Designing a nanobody against a YcfA family protein

The site on this YcfA family protein, from the Parcubacteria group, poses a problem of mixed chemistry: aliphatic and aromatic side chains lie among charged ones, mostly basic, across helix, strand and loop. A binder has to cover the greasy surface while accommodating the charges beside it. Every structure and binding effect here is a computational prediction, not something measured at the bench.

Target, possibly one domain of the protein: MSKFLSMPKLKSVSYNEFVRKLLKAGYLPIRKSKHTIYLNTKKQITIPISHKHKNDIPKGLLNKLIKEMRISREEFYNL

Starting nanobody: EVQLVESGGGLVQAGGSLRLSCVASGINFGSSMNAWYRQPPGNERDWVATIDPNDTDYADSVKGRFTVSRDNAKNTLYLQMNSLEPEDTATYYCWDDSYIIWGQGTLVTVSS

In silico complex, binder last:
Amino acid sequence: MSKFLSMPKLKSVSYNEFVRKLLKAGYLPIRKSKHTIYLNTKKQITIPISHKHKNDIPKGLLNKLIKEMRISREEFYNL
Amino acid sequence: EVQLVESGGGLVQAGGSLRLSCVASGINFGSSMNAWYRQPPGNERDWVATIDPNDTDYADSVKGRFTVSRDNAKNTLYLQMNSLEPEDTATYYCWDDSYIIWGQGTLVTVSS
Repeated sequence: MSKFLSMPKLKSVSYNEFVRKLLKAGYLPIRKSKHTIYLNTKKQITIPISHKHKNDIPKGLLNKLIKEMRISREEFYNL
Repeated sequence: EVQLVESGGGLVQAGGSLRLSCVASGINFGSSMNAWYRQPPGNERDWVATIDPNDTDYADSVKGRFTVSRDNAKNTLYLQMNSLEPEDTATYYCWDDSYIIWGQGTLVTVSS
């Protein structure tokens, strides 16, 4: 009943967990310098990830990255 | 200095099995995330499986037939491939996220 306004909360994820989900979603690492570029050729989307986030991906960045992947939060967490 | 070397590929009949190995030098798999990819002839690289200290995960097309594992003492990643199908024919690559490197690949050919 009180879940009327309940939405999946954005939870932080580790760098390793985020990258695992990227690979599962069909992204291929293709370049390195200060960023690794993850390319999904079927969707034609690139996701740059800085190695500065080795522990956790900040929630603000995570929200932006999920939107760039063109998937829902639910889909992202189920990866 | 840092490299990954895949091995164990070859020609196998449909229904057969192979075990691929990926030996790392110059790096330590320890807490890394590793993956297997494959590139079928004339196609792009496709994700096959991941392993990290907590989890393994598989592409739907190989689930139940392939098993990824890791022996950190030997710094070696494995892919056990059972019930092989002609569609599994590809060059198989291992990958390490800590150094964002790929191996040279090992060819698996599954004949019908």

Numbering is sequential along each chain, not an antibody scheme. Initially the binder's Met33, Trp47 and Asp57 face the target helix bearing Val19, Arg20, Leu23 and Lys24, while its Tyr37, Trp95 and Trp102 cover the strand at Leu28 and Pro29. Each mutant is compared with the parent sequence, the best design so far.

With asparagine in place of Asp52 in CDR2, the binder is predicted to match the parent sequence, which is retained. The aspartate has no steady contact and the amide only grazes the target's Arg20, so this charge seems to contribute little.

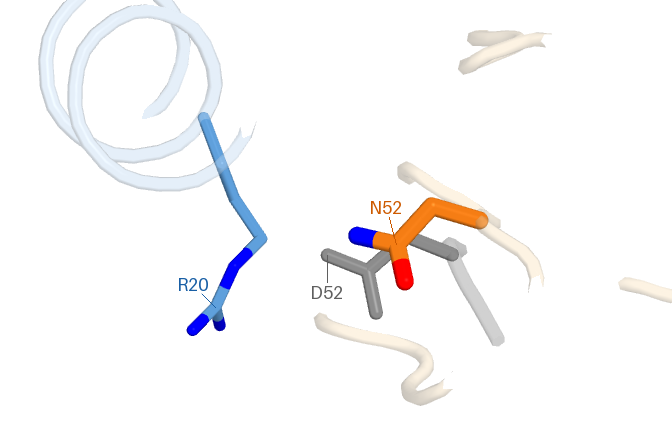
Asparagine in place of Asp52 near the target's Arg20, with the old side chain gray, the new one orange and target residues blue. In every panel, a dashed line is a polar contact in that particular model; the text counts only contacts that most of the models share.

Alanine in place of Ser31 in CDR1 is evaluated next, and the modelled binder is about as tight as the parent sequence. Serine makes no lasting contact, and alanine just brushes the target's Asn16. Shifts elsewhere, including the binder's Thr50 settling against Arg20, bring no net benefit, so serine stays.

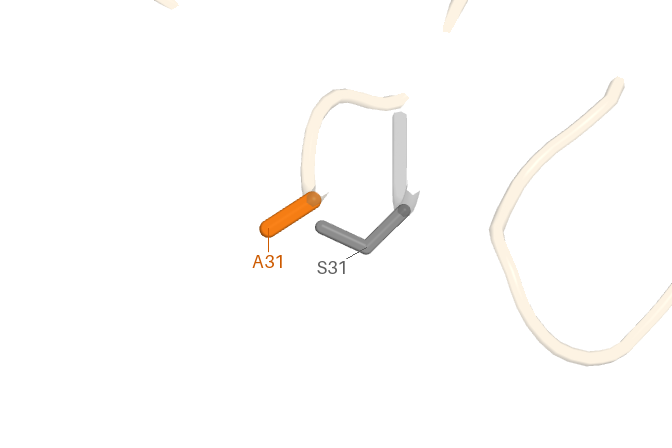
Alanine in place of Ser31, with no target residue close enough to draw.

Histidine in place of Asp97 in CDR3, tested against the target, gives a large predicted gain in affinity. Aspartate only skims the target's Tyr15, Asn16 and His51, whereas histidine rests on Val19, although the binder's Ile100 loses contact with Lys32. A ring probably suits this nonpolar spot better than a carboxylate, which is costly to strip of water. This mutant becomes the parent sequence.

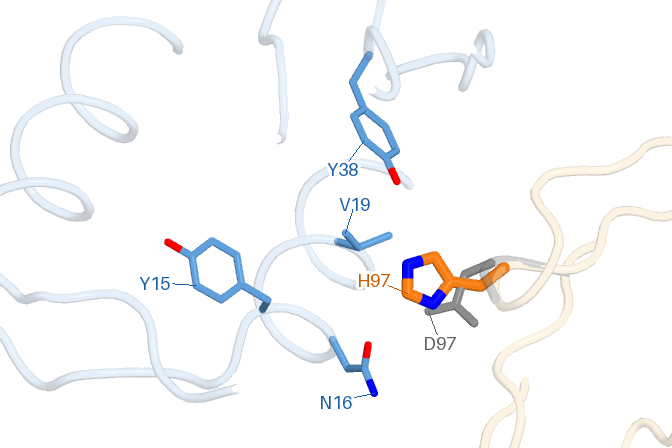
Histidine in place of Asp97, with the target's Tyr15, Asn16, Val19 and Tyr38.

For leucine in place of Met33 in CDR1, the predicted outcome is a loss of affinity. Both side chains lie against the target's Val19 and Arg20, so the contacts do not explain it. Branched leucine may fit less comfortably than flexible methionine, which is kept.

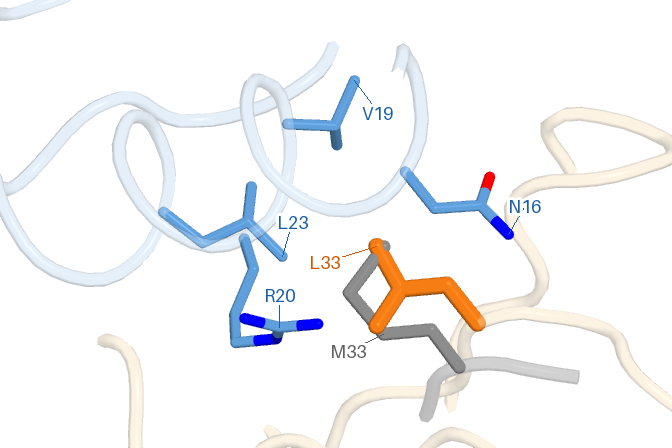
Leucine in place of Met33, with the target's Asn16, Val19, Arg20 and Leu23.

In computed binding, glutamate in place of Asp52 is a step backward from the parent sequence. The longer acid forms a salt bridge with the target's Arg20, which aspartate hardly reaches, but the binder's Asp57 loses its own bridge to that arginine. The acids may be competing for one partner, and the mutation is dropped.

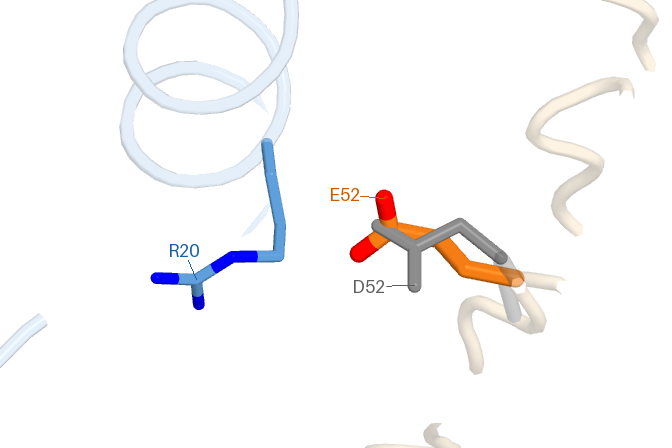
Glutamate in place of Asp52, with the target's Arg20.

Carrying proline in place of Trp95 in CDR3, the binder is predicted to fall far short of the parent sequence. The indole covers the target's Leu23 and Pro29, while proline holds on to nothing. The binder's His97 picks up Leu23 and Tyr38, but its framework Tyr37 and Arg45 lose contacts along the target's Tyr27 and Leu28. Lost hydrophobic surface and a constrained backbone could both contribute; tryptophan stays.

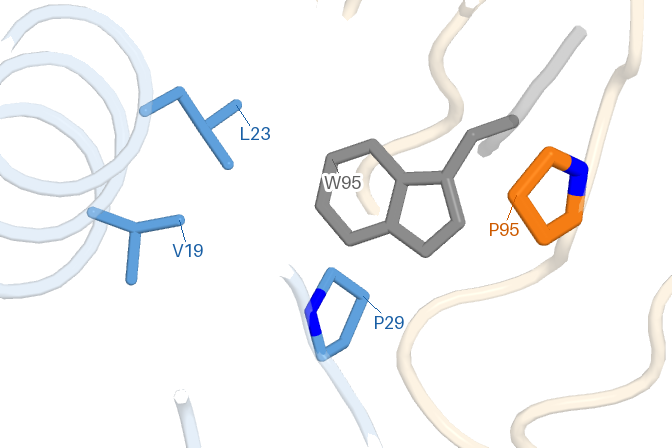
Proline in place of Trp95, with the target's Val19, Leu23 and Pro29.

Serine in place of Ile100 in CDR3 yields a binder modelled as tighter than the parent sequence. Isoleucine leans on the target's Arg31 and Thr36; serine keeps the Arg31 contact and hydrogen-bonds to Thr36. This polar patch apparently prefers a hydrogen-bonding partner to hydrocarbon. Serine is carried forward.

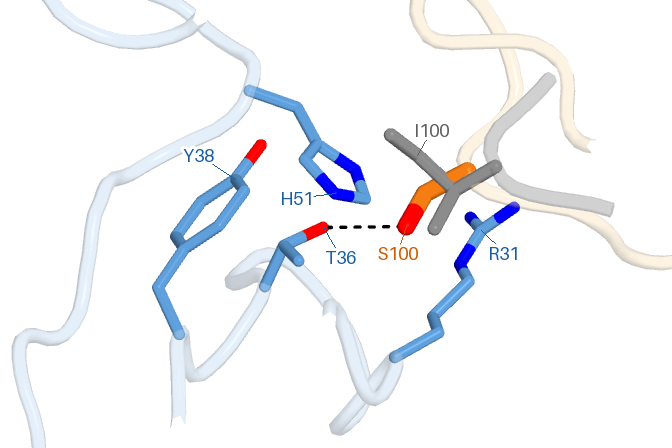
Serine in place of Ile100, with the target's Arg31, Thr36, Tyr38 and His51.

The mutant with asparagine in place of Asp57 in CDR2 shows a large loss in computed affinity. Aspartate lies against the target's Lys24 and forms a salt bridge with it, while asparagine scarcely meets Lys24 or Arg20. Since the two are similar in size, charge is the likely cause. Aspartate is retained.

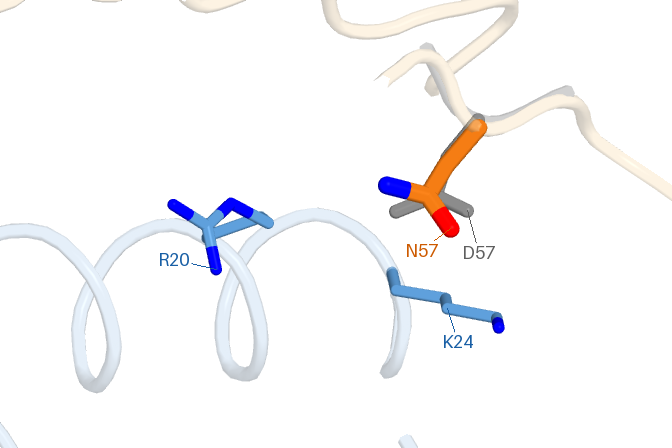
Asparagine in place of Asp57, with the target's Arg20 and Lys24.

For glutamine in place of Asp55 in CDR2, the prediction is a gain of affinity. Aspartate has no stable partner, but the longer glutamine lies along the target's Arg20 and hydrogen-bonds to it. That plausibly outweighs a new approach of like charges, between the binder's Asp52 and the target's Glu17. Glutamine joins His97 and Ser100 in the parent sequence.

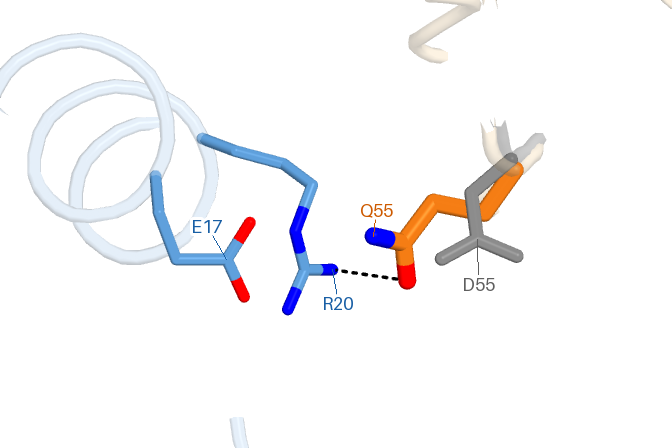
Glutamine in place of Asp55, with the target's Glu17 and Arg20.

In predicted binding, aspartate in place of Tyr99 in CDR3 is neither a gain nor a loss. Either residue hydrogen-bonds to the target's Arg31 through its own backbone, which may be why such different side chains are interchangeable. Tyrosine remains.

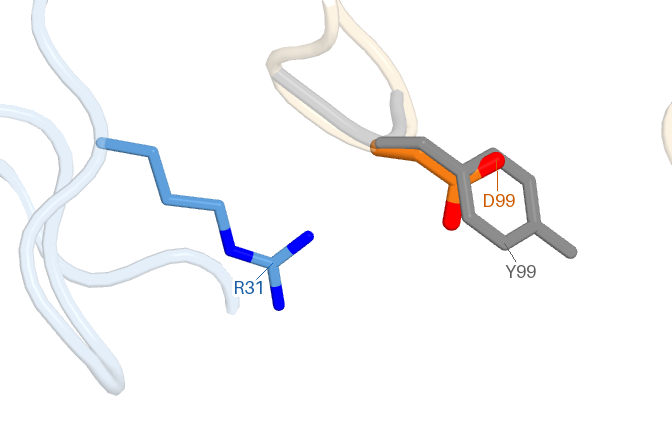
Aspartate in place of Tyr99, with the target's Arg31.

With glutamine in place of Ser100, the binder is expected to perform about as well as the parent sequence. Glutamine preserves the contact with the target's Arg31 and the hydrogen bond to Thr36, and adds packing against Thr36 and His51, while the binder's Trp95 loses Tyr38. The shared hydrogen bond seems to matter more than size. Serine stays.

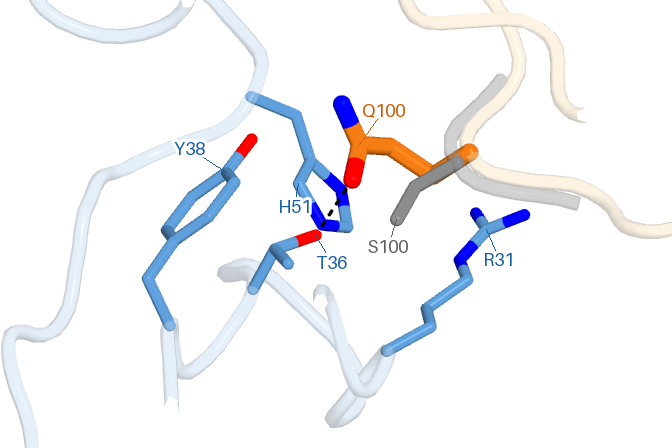
Glutamine in place of Ser100, with the target's Arg31, Thr36, Tyr38 and His51.

Lysine in place of Met33 makes a far looser binder than the parent sequence in the model. It keeps methionine's contacts with the target's Val19 and Arg20 and adds Asn16, but probably pays for putting a positive charge beside a valine and an arginine. The mutation is discarded.

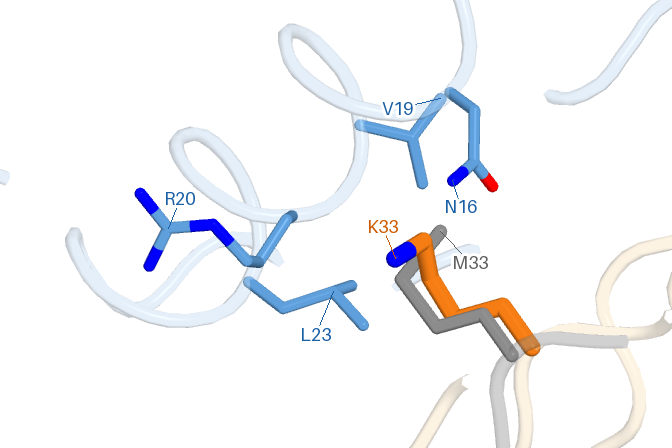
Lysine in place of Met33, with the target's Asn16, Val19, Arg20 and Leu23.

Isoleucine in place of Asp52, set against the target, leaves predicted affinity about unchanged. It removes the acid near the target's Glu17 and only brushes Arg20. Meanwhile the binder's Gln55 loses its hydrogen bond to Arg20 and its Trp95 loses Tyr38, perhaps cancelling any relief. Aspartate is kept.

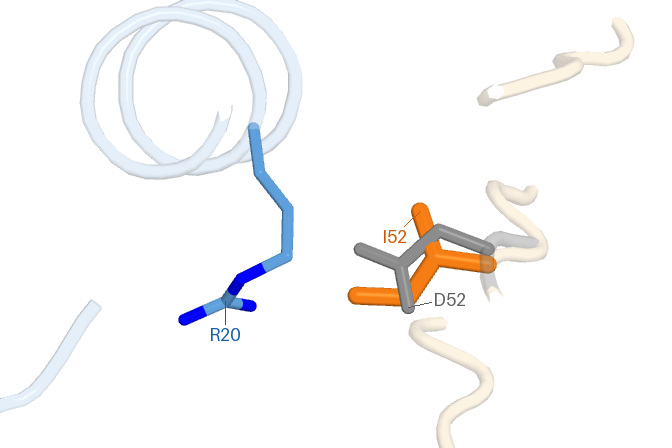
Isoleucine in place of Asp52, with the target's Arg20.

For tryptophan in place of Asp57, the computed outcome is a large loss of affinity. In the parent sequence, aspartate now bridges the target's Arg20 and Lys24. The mutant cannot be placed reliably, so its contacts are unknown, but like asparagine it lacks the charge for those salt bridges. Aspartate stays.

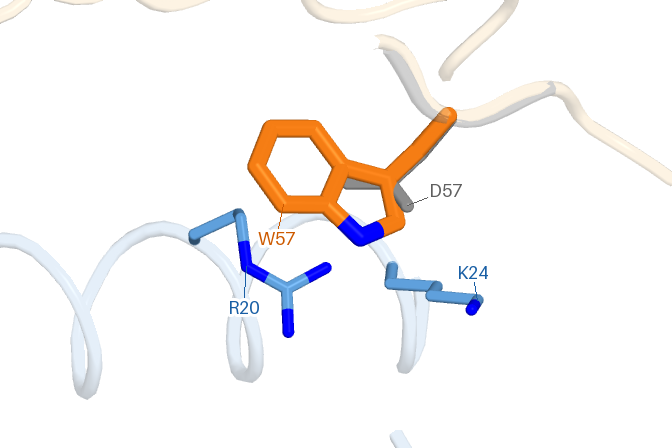
Tryptophan in place of Asp57, laid onto the parent sequence's pose, with the target's Arg20 and Lys24.

In modelled binding, phenylalanine in place of His97 is level with the parent sequence. Both rings sit against the target's Asn16 and Val19, suggesting that a flat surface counts for more here than histidine's nitrogens. Histidine is retained.

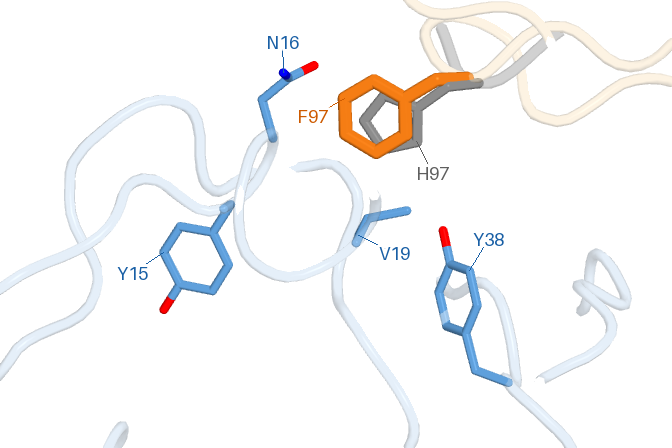
Phenylalanine in place of His97, with the target's Tyr15, Asn16, Val19 and Tyr38.

Carrying isoleucine in place of Phe29 in CDR1, the binder is predicted to match the parent sequence. Neither residue makes a persistent contact with the target, so the position appears to lie outside the interface. Phenylalanine remains.

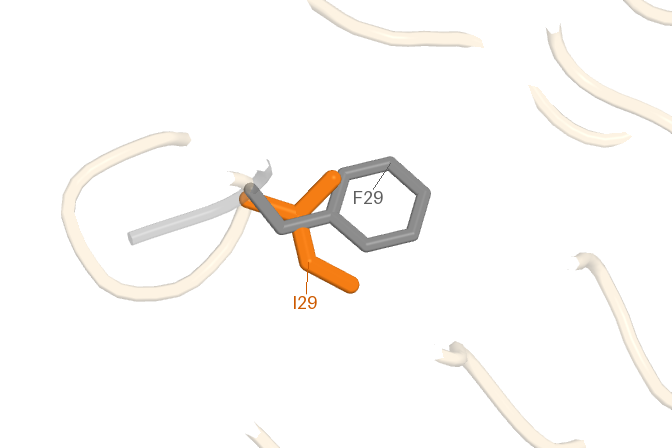
Isoleucine in place of Phe29, with no target residue near enough to draw.

Glycine in place of Met33 produces a binder computed to be far looser than the parent sequence. Without a side chain, the position loses the target's Val19 and Arg20. The binder's Trp95 picks up Val19, but apparently cannot make up for the vacated space. Methionine is kept.

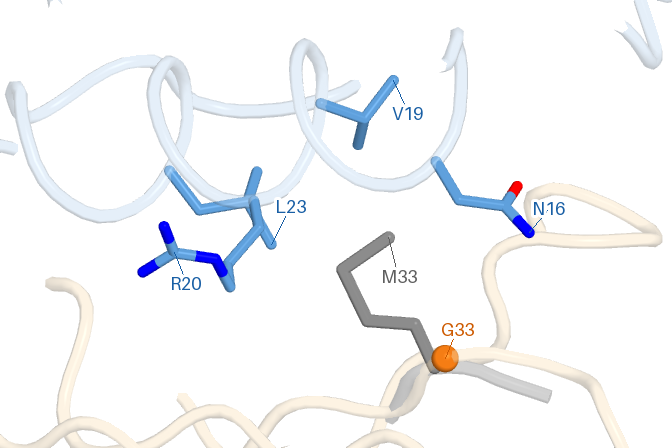
Glycine in place of Met33, with the target's Asn16, Val19, Arg20 and Leu23.

The best design overall carries glutamine in place of Asp55, histidine in place of Asp97 and serine in place of Ile100. It is predicted to bind far better than the starting nanobody, and its interface is modelled with confidence.

Final sequence: EVQLVESGGGLVQAGGSLRLSCVASGINFGSSMNAWYRQPPGNERDWVATIDPNQTDYADSVKGRFTVSRDNAKNTLYLQMNSLEPEDTATYYCWDHSYSIWGQGTLVTVSS

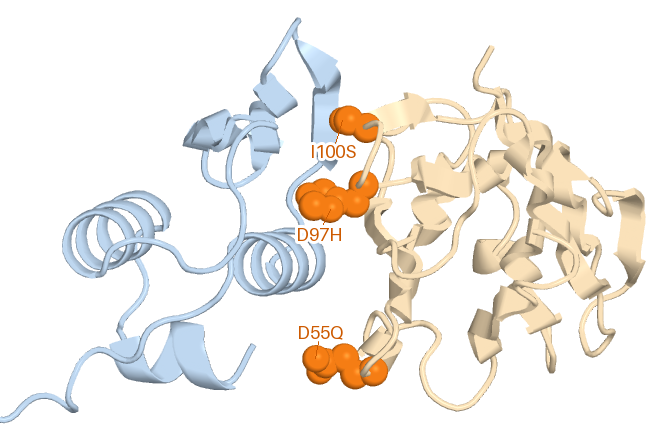
The whole final complex, with the target pale blue, the binder pale orange and the side chains that differ from the start as orange spheres.

Against this target, the predictions favor a hydrophobic center with well-placed polar partners around it. The binder's Met33 covers the target's Val19 and Arg20, Trp95 covers Leu23, Pro29 and Tyr38, and a ring at binder position 97, histidine or phenylalanine, meets Asn16 and Val19. The binder's framework Tyr37, Arg45, Trp47 and Trp102 extend this surface, though none is tested by mutation.

On the polar side, the models favor aspartate at binder position 57 for the target's Arg20 and Lys24, glutamine at 55 for Arg20, and serine or glutamine at 100 to hydrogen-bond with Thr36. Binder positions 29, 31 and 99 tolerate the substitutions tried, and 52 accepts asparagine or isoleucine. The predictions argue against removing the charge at 57, putting proline at 95, returning to aspartate at 97, lengthening the acid at 52, or giving position 33 a branched, positively charged or absent side chain.